A glutamate on an exposed helix is the most distinctive residue of this site on cystatin, a protease inhibitor from colubroid snakes. The starting nanobody surrounds it with backbone and side chains, while also reaching nearby proline-containing loops. All structures and outcomes here are computed, and none has been measured.

Target sequence: IPGGLSPRDVTDPDVQEAAAFAVEKYNAGSKNDYYFKERRVVEAQSQVVSGVKYYLMMELLKTTCKKTVGRPKGYQEIQNCNLPPENQQEEITCRFEVWSRPWLPSTSLTK

Starting nanobody: EVQLVESGGGVVQPGGSLRLSCVASRIISPLFRRAWYRQTPGNQRDWLATIQIFMEPTYADSVKGRFTVSRDNAKNTVYLQMNSLRPEDTALYYCRDRVQDYWGQGTLVTVSS

Structure prediction before any mutation:
Amino acid sequence: IPGGLSPRDVTDPDVQEAAAFAVEKYNAGSKNDYYFKERRVVEAQSQVVSGVKYYLMMELLKTTCKKTVGRPKGYQEIQNCNLPPENQQEEITCRFEVWSRPWLPSTSLTK
Amino acid sequence: EVQLVESGGGVVQPGGSLRLSCVASRIISPLFRRAWYRQTPGNQRDWLATIQIFMEPTYADSVKGRFTVSRDNAKNTVYLQMNSLRPEDTALYYCRDRVQDYWGQGTLVTVSS
Repeated sequence: IPGGLSPRDVTDPDVQEAAAFAVEKYNAGSKNDYYFKERRVVEAQSQVVSGVKYYLMMELLKTTCKKTVGRPKGYQEIQNCNLPPENQQEEITCRFEVWSRPWLPSTSLTK
Repeated sequence: EVQLVESGGGVVQPGGSLRLSCVASRIISPLFRRAWYRQTPGNQRDWLATIQIFMEPTYADSVKGRFTVSRDNAKNTVYLQMNSLRPEDTALYYCRDRVQDYWGQGTLVTVSS
């Protein structure tokens, strides 16, 4: 079957870049009052299309950083946020599709 | 609301240099998700360069080797250094926030002899 998914090493720089984008976009679209940061990329796959699509399974953790209107945090700031005590931590697992086409005015994220 | 503000445009002779700046007008925004575009009248915006977190910046073939993106985290500013400018580089230059899909108003660069 042509066009199959290619497994990716989660430490590859382009996979890490896609994961960082997914975290930023997730928080930008989330109605939660607090930022969620990346715990880890569980699994990564890619597909060469017009550009590259990344398929990521990621674990995220709710942080103690509260969102403020008009002052969005980027990935590096989000990752520096403190976590609550271990017995109060909230973890979620999300699947992301990141379509990287840098020549276009937008980049896509699917939940 | 975050607004991106481009500056540093102007009139320059062929072979000259300019440095454009892109800063959030009201608050700090993520510096690593900025991209530069340019637009001539009657045309779509052309992608030029993207600054990234874990990868080296990427460039369109038309500007590779002549333009360089960089960041100054202390000033919350992303730069586009443009060298060896040509008349075809004349355009309105835009900075874009790739997460929120927000654009600035642009800064005009004119390269003429």

Numbering is sequential along each chain, with no antibody scheme applied. The glutamate is target Glu17, met by Arg33 of the binder's CDR1 and by positions 52 to 55 of CDR2. CDR1 also lies along the target's Gly70–Gln76 stretch, framework residues meet the target loop around Pro102, and CDR3 spans that loop and the helix. Each candidate is compared with the parent sequence, the best design so far, and all substitutions are in the binder.

## Candidate 1

Ile27→His/Arg96→Trp is predicted to be strongly deleterious. In the parent, Ile27 of CDR1 rests against target Gly70 and Arg71, while Arg96 of CDR3 lies on target Pro105 and hydrogen-bonds to its backbone. The candidate has no reliable pose. Tryptophan may lack arginine's flexible reach, but either substitution could be responsible.

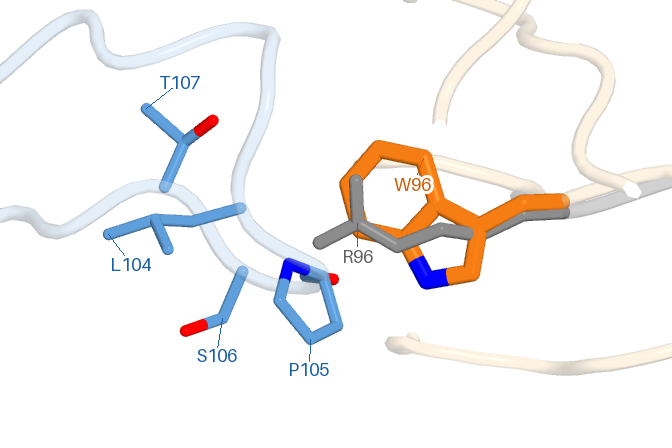
Arg96→Trp laid onto the parent's pose near target Leu104 to Thr107, with the old side chain gray, the new one orange and target residues blue. These views use one predicted model apiece and draw its polar contacts as dashes; a bond that most other predictions lack is treated as absent in the text.

## Candidate 2

With Ile28→His, computed binding goes down sharply. This CDR1 isoleucine only grazes target Pro72, yet its replacement leaves the nanobody without a dependable placement. So faint a contact does not explain the result.

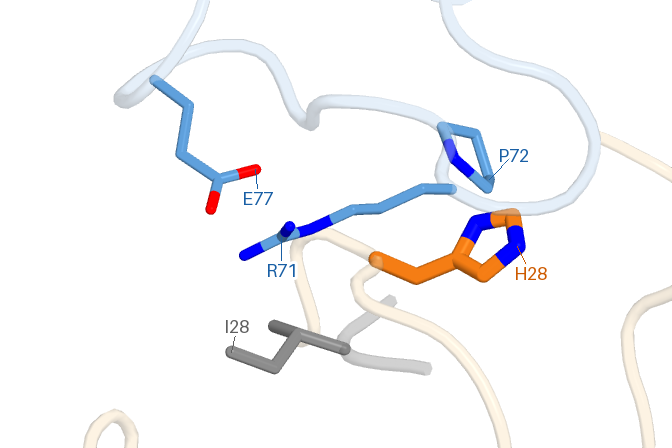
Ile28→His laid onto the parent's pose beside target Arg71, Pro72 and Glu77.

## Candidate 3

Gln52→Tyr/Glu56→Arg/Thr58→His, all in CDR2, gives a predicted gain. Tyr52 lies against target Glu17 as the glutamine did, and position 56 has no lasting contact before or after. His58 reaches target Pro102, which threonine did not, and binder Thr50 gains a hydrogen bond to that proline's backbone. Rings pack well on proline, which may help, though no substitution is tested alone. All three are carried forward.

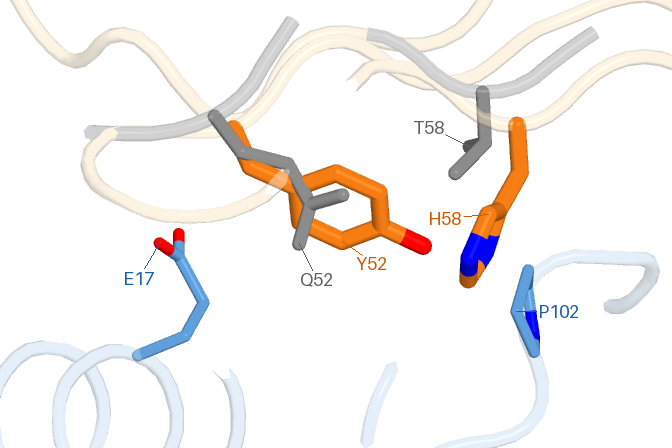
Gln52→Tyr and Thr58→His with target Glu17 and Pro102.

## Candidate 4

Pro30→Val/Asp101→Ser is predicted to be neutral. Position 30 in CDR1 trades target Arg71 for Glu77, and the uncharged serine in CDR3 gives up the salt bridge from Asp101 to target Lys25. Binder Arg33 also loses its salt bridge to target Glu17. These losses seem tolerable or offset, and the parent stays.

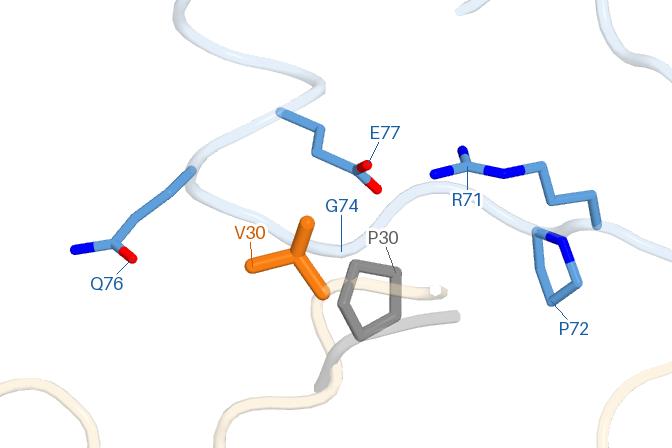
Pro30→Val near target Arg71, Pro72, Gly74, Gln76 and Glu77.

## Candidate 5

Phe54→His ranks lower than the parent. The CDR2 phenylalanine sits among target Gln16, Glu17, Ala20 and Tyr75. Histidine keeps most of this, including the backbone hydrogen bond to Glu17, but no longer touches Ala20, and neighbouring binder Met55 loses its own backbone bond to Glu17. A smaller, more polar ring probably suits this partly hydrophobic patch less well.

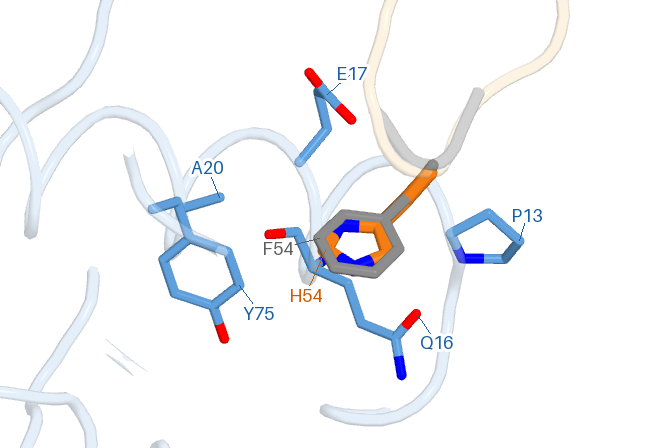
Phe54→His among target Pro13, Gln16, Glu17, Ala20 and Tyr75.

## Candidate 6

Computed binding holds level with Ile27→Val. The isoleucine now only brushes target Gly70 and Arg71, and valine settles against Arg71. This edge of CDR1 appears to accept either branched side chain, and the parent keeps isoleucine.

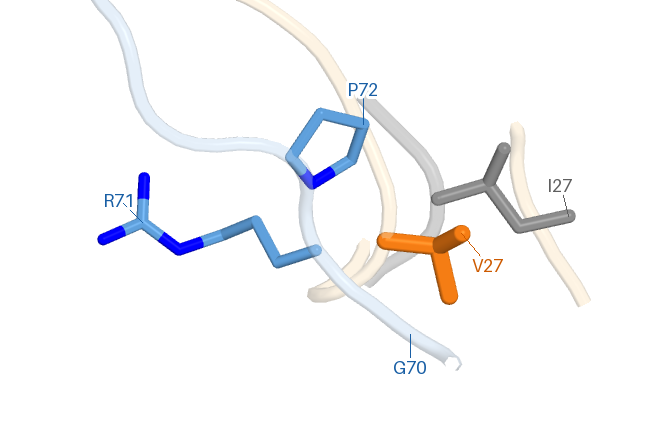
Ile27→Val beside target Gly70, Arg71 and Pro72.

## Candidate 7

Ile28→Leu/Tyr52→Glu/Phe54→Met brings a predicted loss. Leu28 drops the faint contact with target Arg71 and Pro72. Met54 retains target Glu17, Ala20 and Tyr75 but not Gln16. Glu52 puts a negative charge next to target Glu17, whose salt bridge with binder Arg33 disappears. Repulsion is a plausible cause, although the other substitutions may contribute.

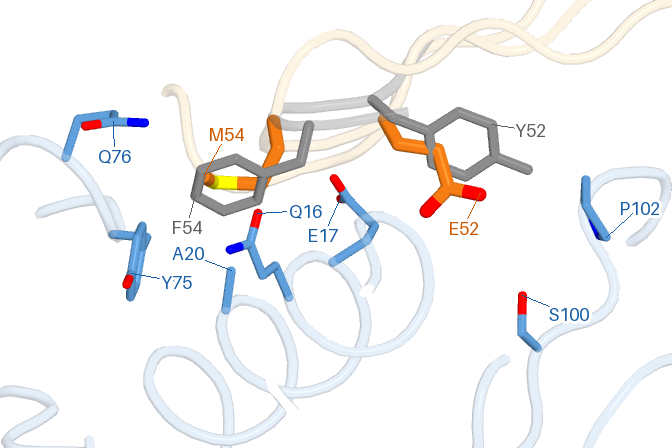
Phe54→Met and Tyr52→Glu with target Gln16, Glu17, Ala20, Tyr75 and Pro102.

## Candidate 8

Ser29→Asn/Met55→Gly ranks far lower, and no trustworthy pose emerges. In the parent, Ser29 of CDR1 touches target Lys73, while Met55 of CDR2 covers target Pro13, Asp14 and Glu17. Glycine removes that cover and may loosen the backbone that bonds to Glu17. An effect of Asn29 cannot be excluded.

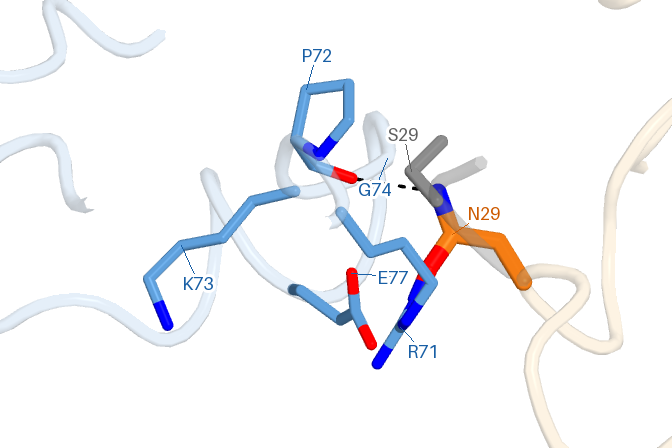
Ser29→Asn beside target Arg71 to Gly74 and Glu77.

## Candidate 9

A large predicted loss follows Leu31→Lys/Ile53→Lys/Asp101→Leu. The parent has Leu31 against target Glu24, Ile53 against target Tyr75 and Gln76, and Asp101 paired with target Lys25. The candidate cannot be placed with confidence. Lysines might seem suited to an acidic helix, but here they replace hydrophobic packing residues and could be costly to bury. The individual effects remain unresolved.

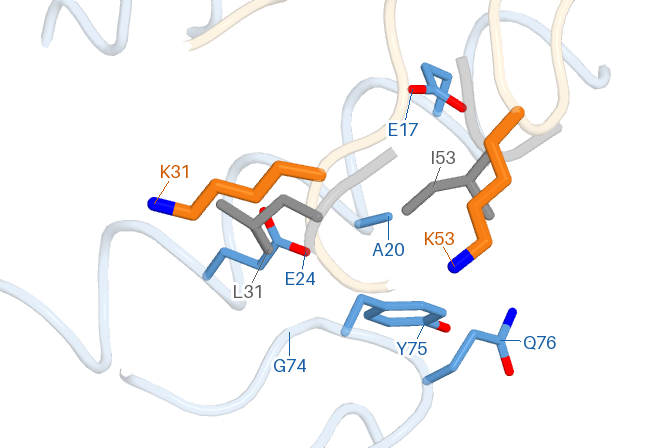
Ile53→Lys and Leu31→Lys near target Glu17, Ala20, Glu24, Tyr75 and Gln76.

## Candidate 10

Ile28→His/Arg98→Leu is predicted to be beneficial. In CDR3, Arg98 touches target Ser106 and hydrogen-bonds to target Thr107 and the backbone of Arg101. Leucine exchanges these for nonpolar contact with target Pro105, which binder Asp101 now also reaches. His28 only skims target Arg71.

Leucine on proline is a reasonable source of the gain, especially as His28 alone ranks far lower in candidate 2. That comparison uses a different parent, however, so the credit is uncertain. Both substitutions join the parent sequence.

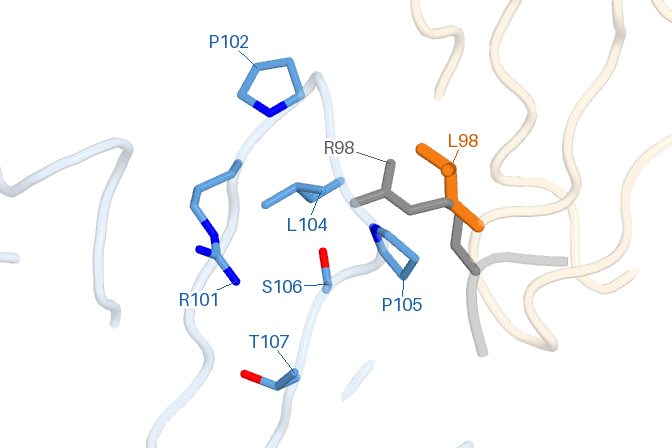
Arg98→Leu against target Arg101, Pro102 and Leu104 to Thr107.

## Candidate 11

With Val99→Phe, computed binding goes up. The CDR3 valine contributes a backbone hydrogen bond to target Lys25. Phenylalanine instead packs against target Glu24, Pro72, Lys73 and Gly74, and binder Gln100 comes to rest on Pro72, while binder Asp101 leaves target Pro105. The larger ring appears to fill the space between helix and loop. Phe99 is carried forward.

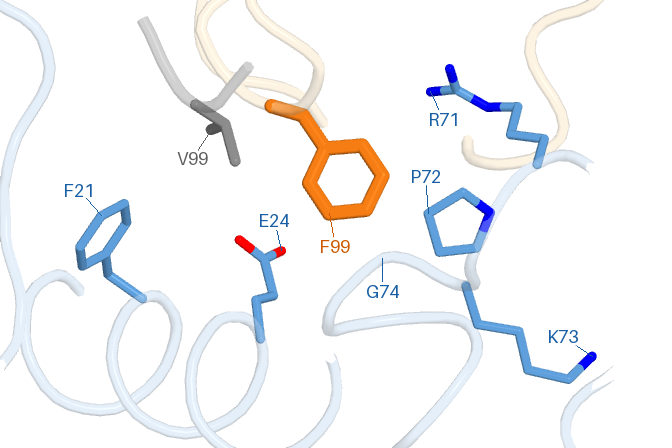
Val99→Phe among target Phe21, Glu24 and Arg71 to Gly74.

## Candidate 12

Phe32→Ile ranks level with the parent. The CDR1 ring is only in marginal contact with target Gln76, and isoleucine has no persistent partner. The position seems to add little to the interface, and the parent is unchanged.

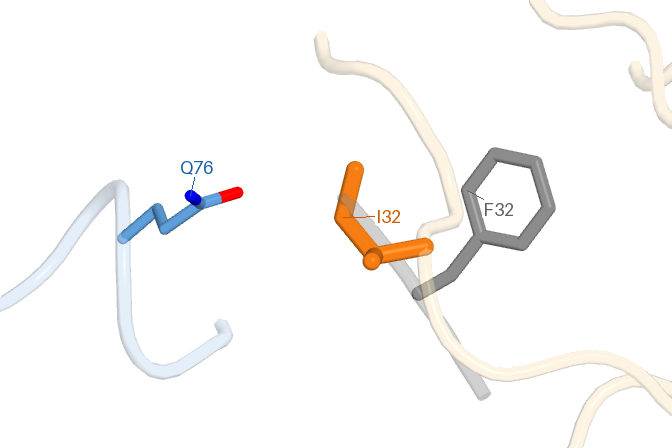
Phe32→Ile near target Gln76.

## Candidate 13

Ser29→Leu/Phe54→Leu/Asp101→Glu produces no clear predicted change. Leu29 loses serine's light touch on target Gln76 and Glu77. Leu54 keeps target Gln16, Glu17 and Tyr75 but not Pro13 or Ala20, and Glu101 reaches target Pro105 where aspartate has no steady partner. Leucine's contacts resemble those of histidine at 54, so its hydrophobicity may make the difference, unless the other substitutions compensate. The parent stays.

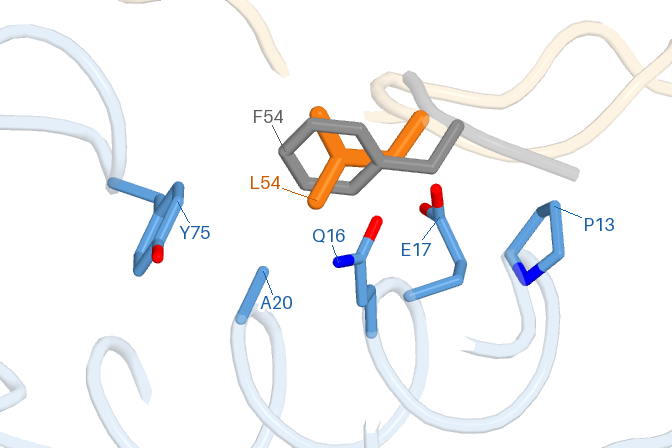
Phe54→Leu among target Pro13, Gln16, Glu17, Ala20 and Tyr75.

## Candidate 14

Pro30→Ser/Arg33→Tyr/Asp101→Glu is predicted to be highly deleterious. Arg33 forms salt bridges with target Glu17 and Glu24, whereas tyrosine lies on target Phe21 and hydrogen-bonds to its backbone. Position 30 moves its faint contact from target Gln76 to Glu24, and Glu101 again meets target Pro105. The pose shifts, taking binder Phe99 off target Pro72 and Lys73. Losing the positive charge is the likeliest cause, since neutral candidates carry changes at both other positions, but it is not isolated.

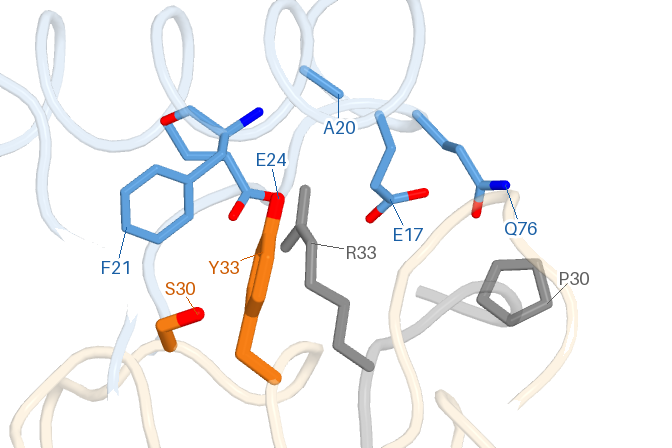
Arg33→Tyr and Pro30→Ser with target Glu17, Ala20, Phe21, Glu24 and Gln76.

## Candidate 15

Computed binding falls steeply with His28→Tyr/Tyr52→Lys/Leu98→Asp. Each position keeps its target partner: Arg71 for 28, Glu17 for 52 and, faintly, Pro105 for 98. Lys52 forms no salt bridge despite the adjacent acid, and binder Phe99 loses target Lys73 and Gly74. Aspartate may be a poor neighbour for proline, but these modest contact changes do not account for the size of the drop.

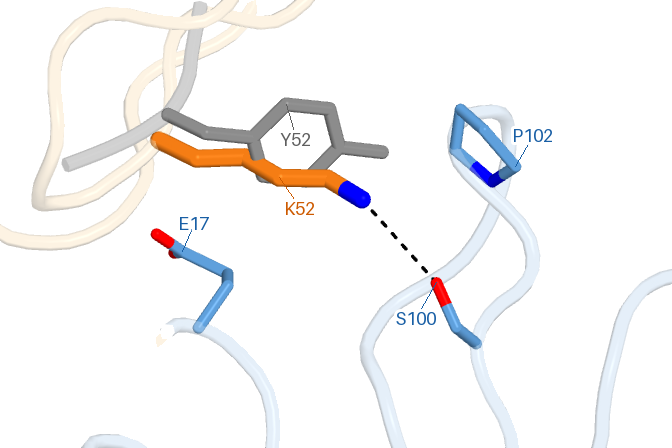
Tyr52→Lys near target Glu17, Ser100 and Pro102.

## Candidate 16

Ile53→Thr is predicted to be deleterious. Both residues make the same backbone hydrogen bond to target Glu17, and the losses lie elsewhere: binder Phe54 leaves target Pro13, and binder Phe99 leaves target Lys73 and Gly74. Isoleucine's hydrophobic bulk may help position the surrounding loops. The parent keeps it.

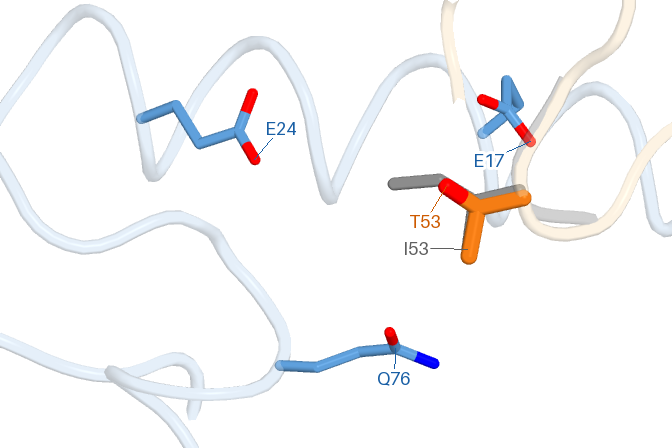
Ile53→Thr near target Glu17, Glu24 and Gln76.

## Final design

The best design is candidate 11, which carries Ile28→His/Gln52→Tyr/Glu56→Arg/Thr58→His/Arg98→Leu/Val99→Phe. It ranks far higher than the starting nanobody, and its interface is predicted with confidence.

Final sequence: EVQLVESGGGVVQPGGSLRLSCVASRIHSPLFRRAWYRQTPGNQRDWLATIYIFMRPHYADSVKGRFTVSRDNAKNTVYLQMNSLRPEDTALYYCRDLFQDYWGQGTLVTVSS

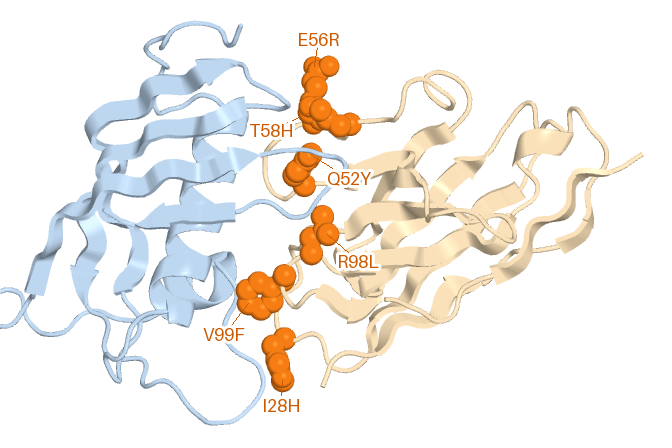
The final complex, with the target pale blue, the binder pale orange and side chains that differ from the start as orange spheres.

## What the target wants

The predictions favor a binder built around target Glu17. Binder Arg33 supplies a positive charge between Glu17 and Glu24, and the backbone of positions 53 to 55 hydrogen-bonds to Glu17. The favored side chains here are uncharged: tyrosine at 52, isoleucine at 53, phenylalanine or possibly leucine at 54, and methionine at 55.

At the target's Pro72–Gly74 loop, a large aromatic residue at binder position 99 gives the only predicted gain traced to a single substitution. The target's Pro102–Pro105 loop is met by hydrogen bonds to its backbone from binder Tyr37, Trp47 and Thr50, and by packing from Trp47, His58 and Arg96. Leucine at 98 is favored, with less certainty. Binder positions 27, 30, 32 and 101 tolerate some change, while the effect of histidine at 28 depends on the rest of the sequence.

The predictions argue against smaller polar residues at binder positions 53 and 54. On the weaker evidence of combined substitutions, they also disfavor replacing Arg33, glycine at 55, tryptophan at 96, aspartate at 98, either charge at 52, and lysine at 31 or 53.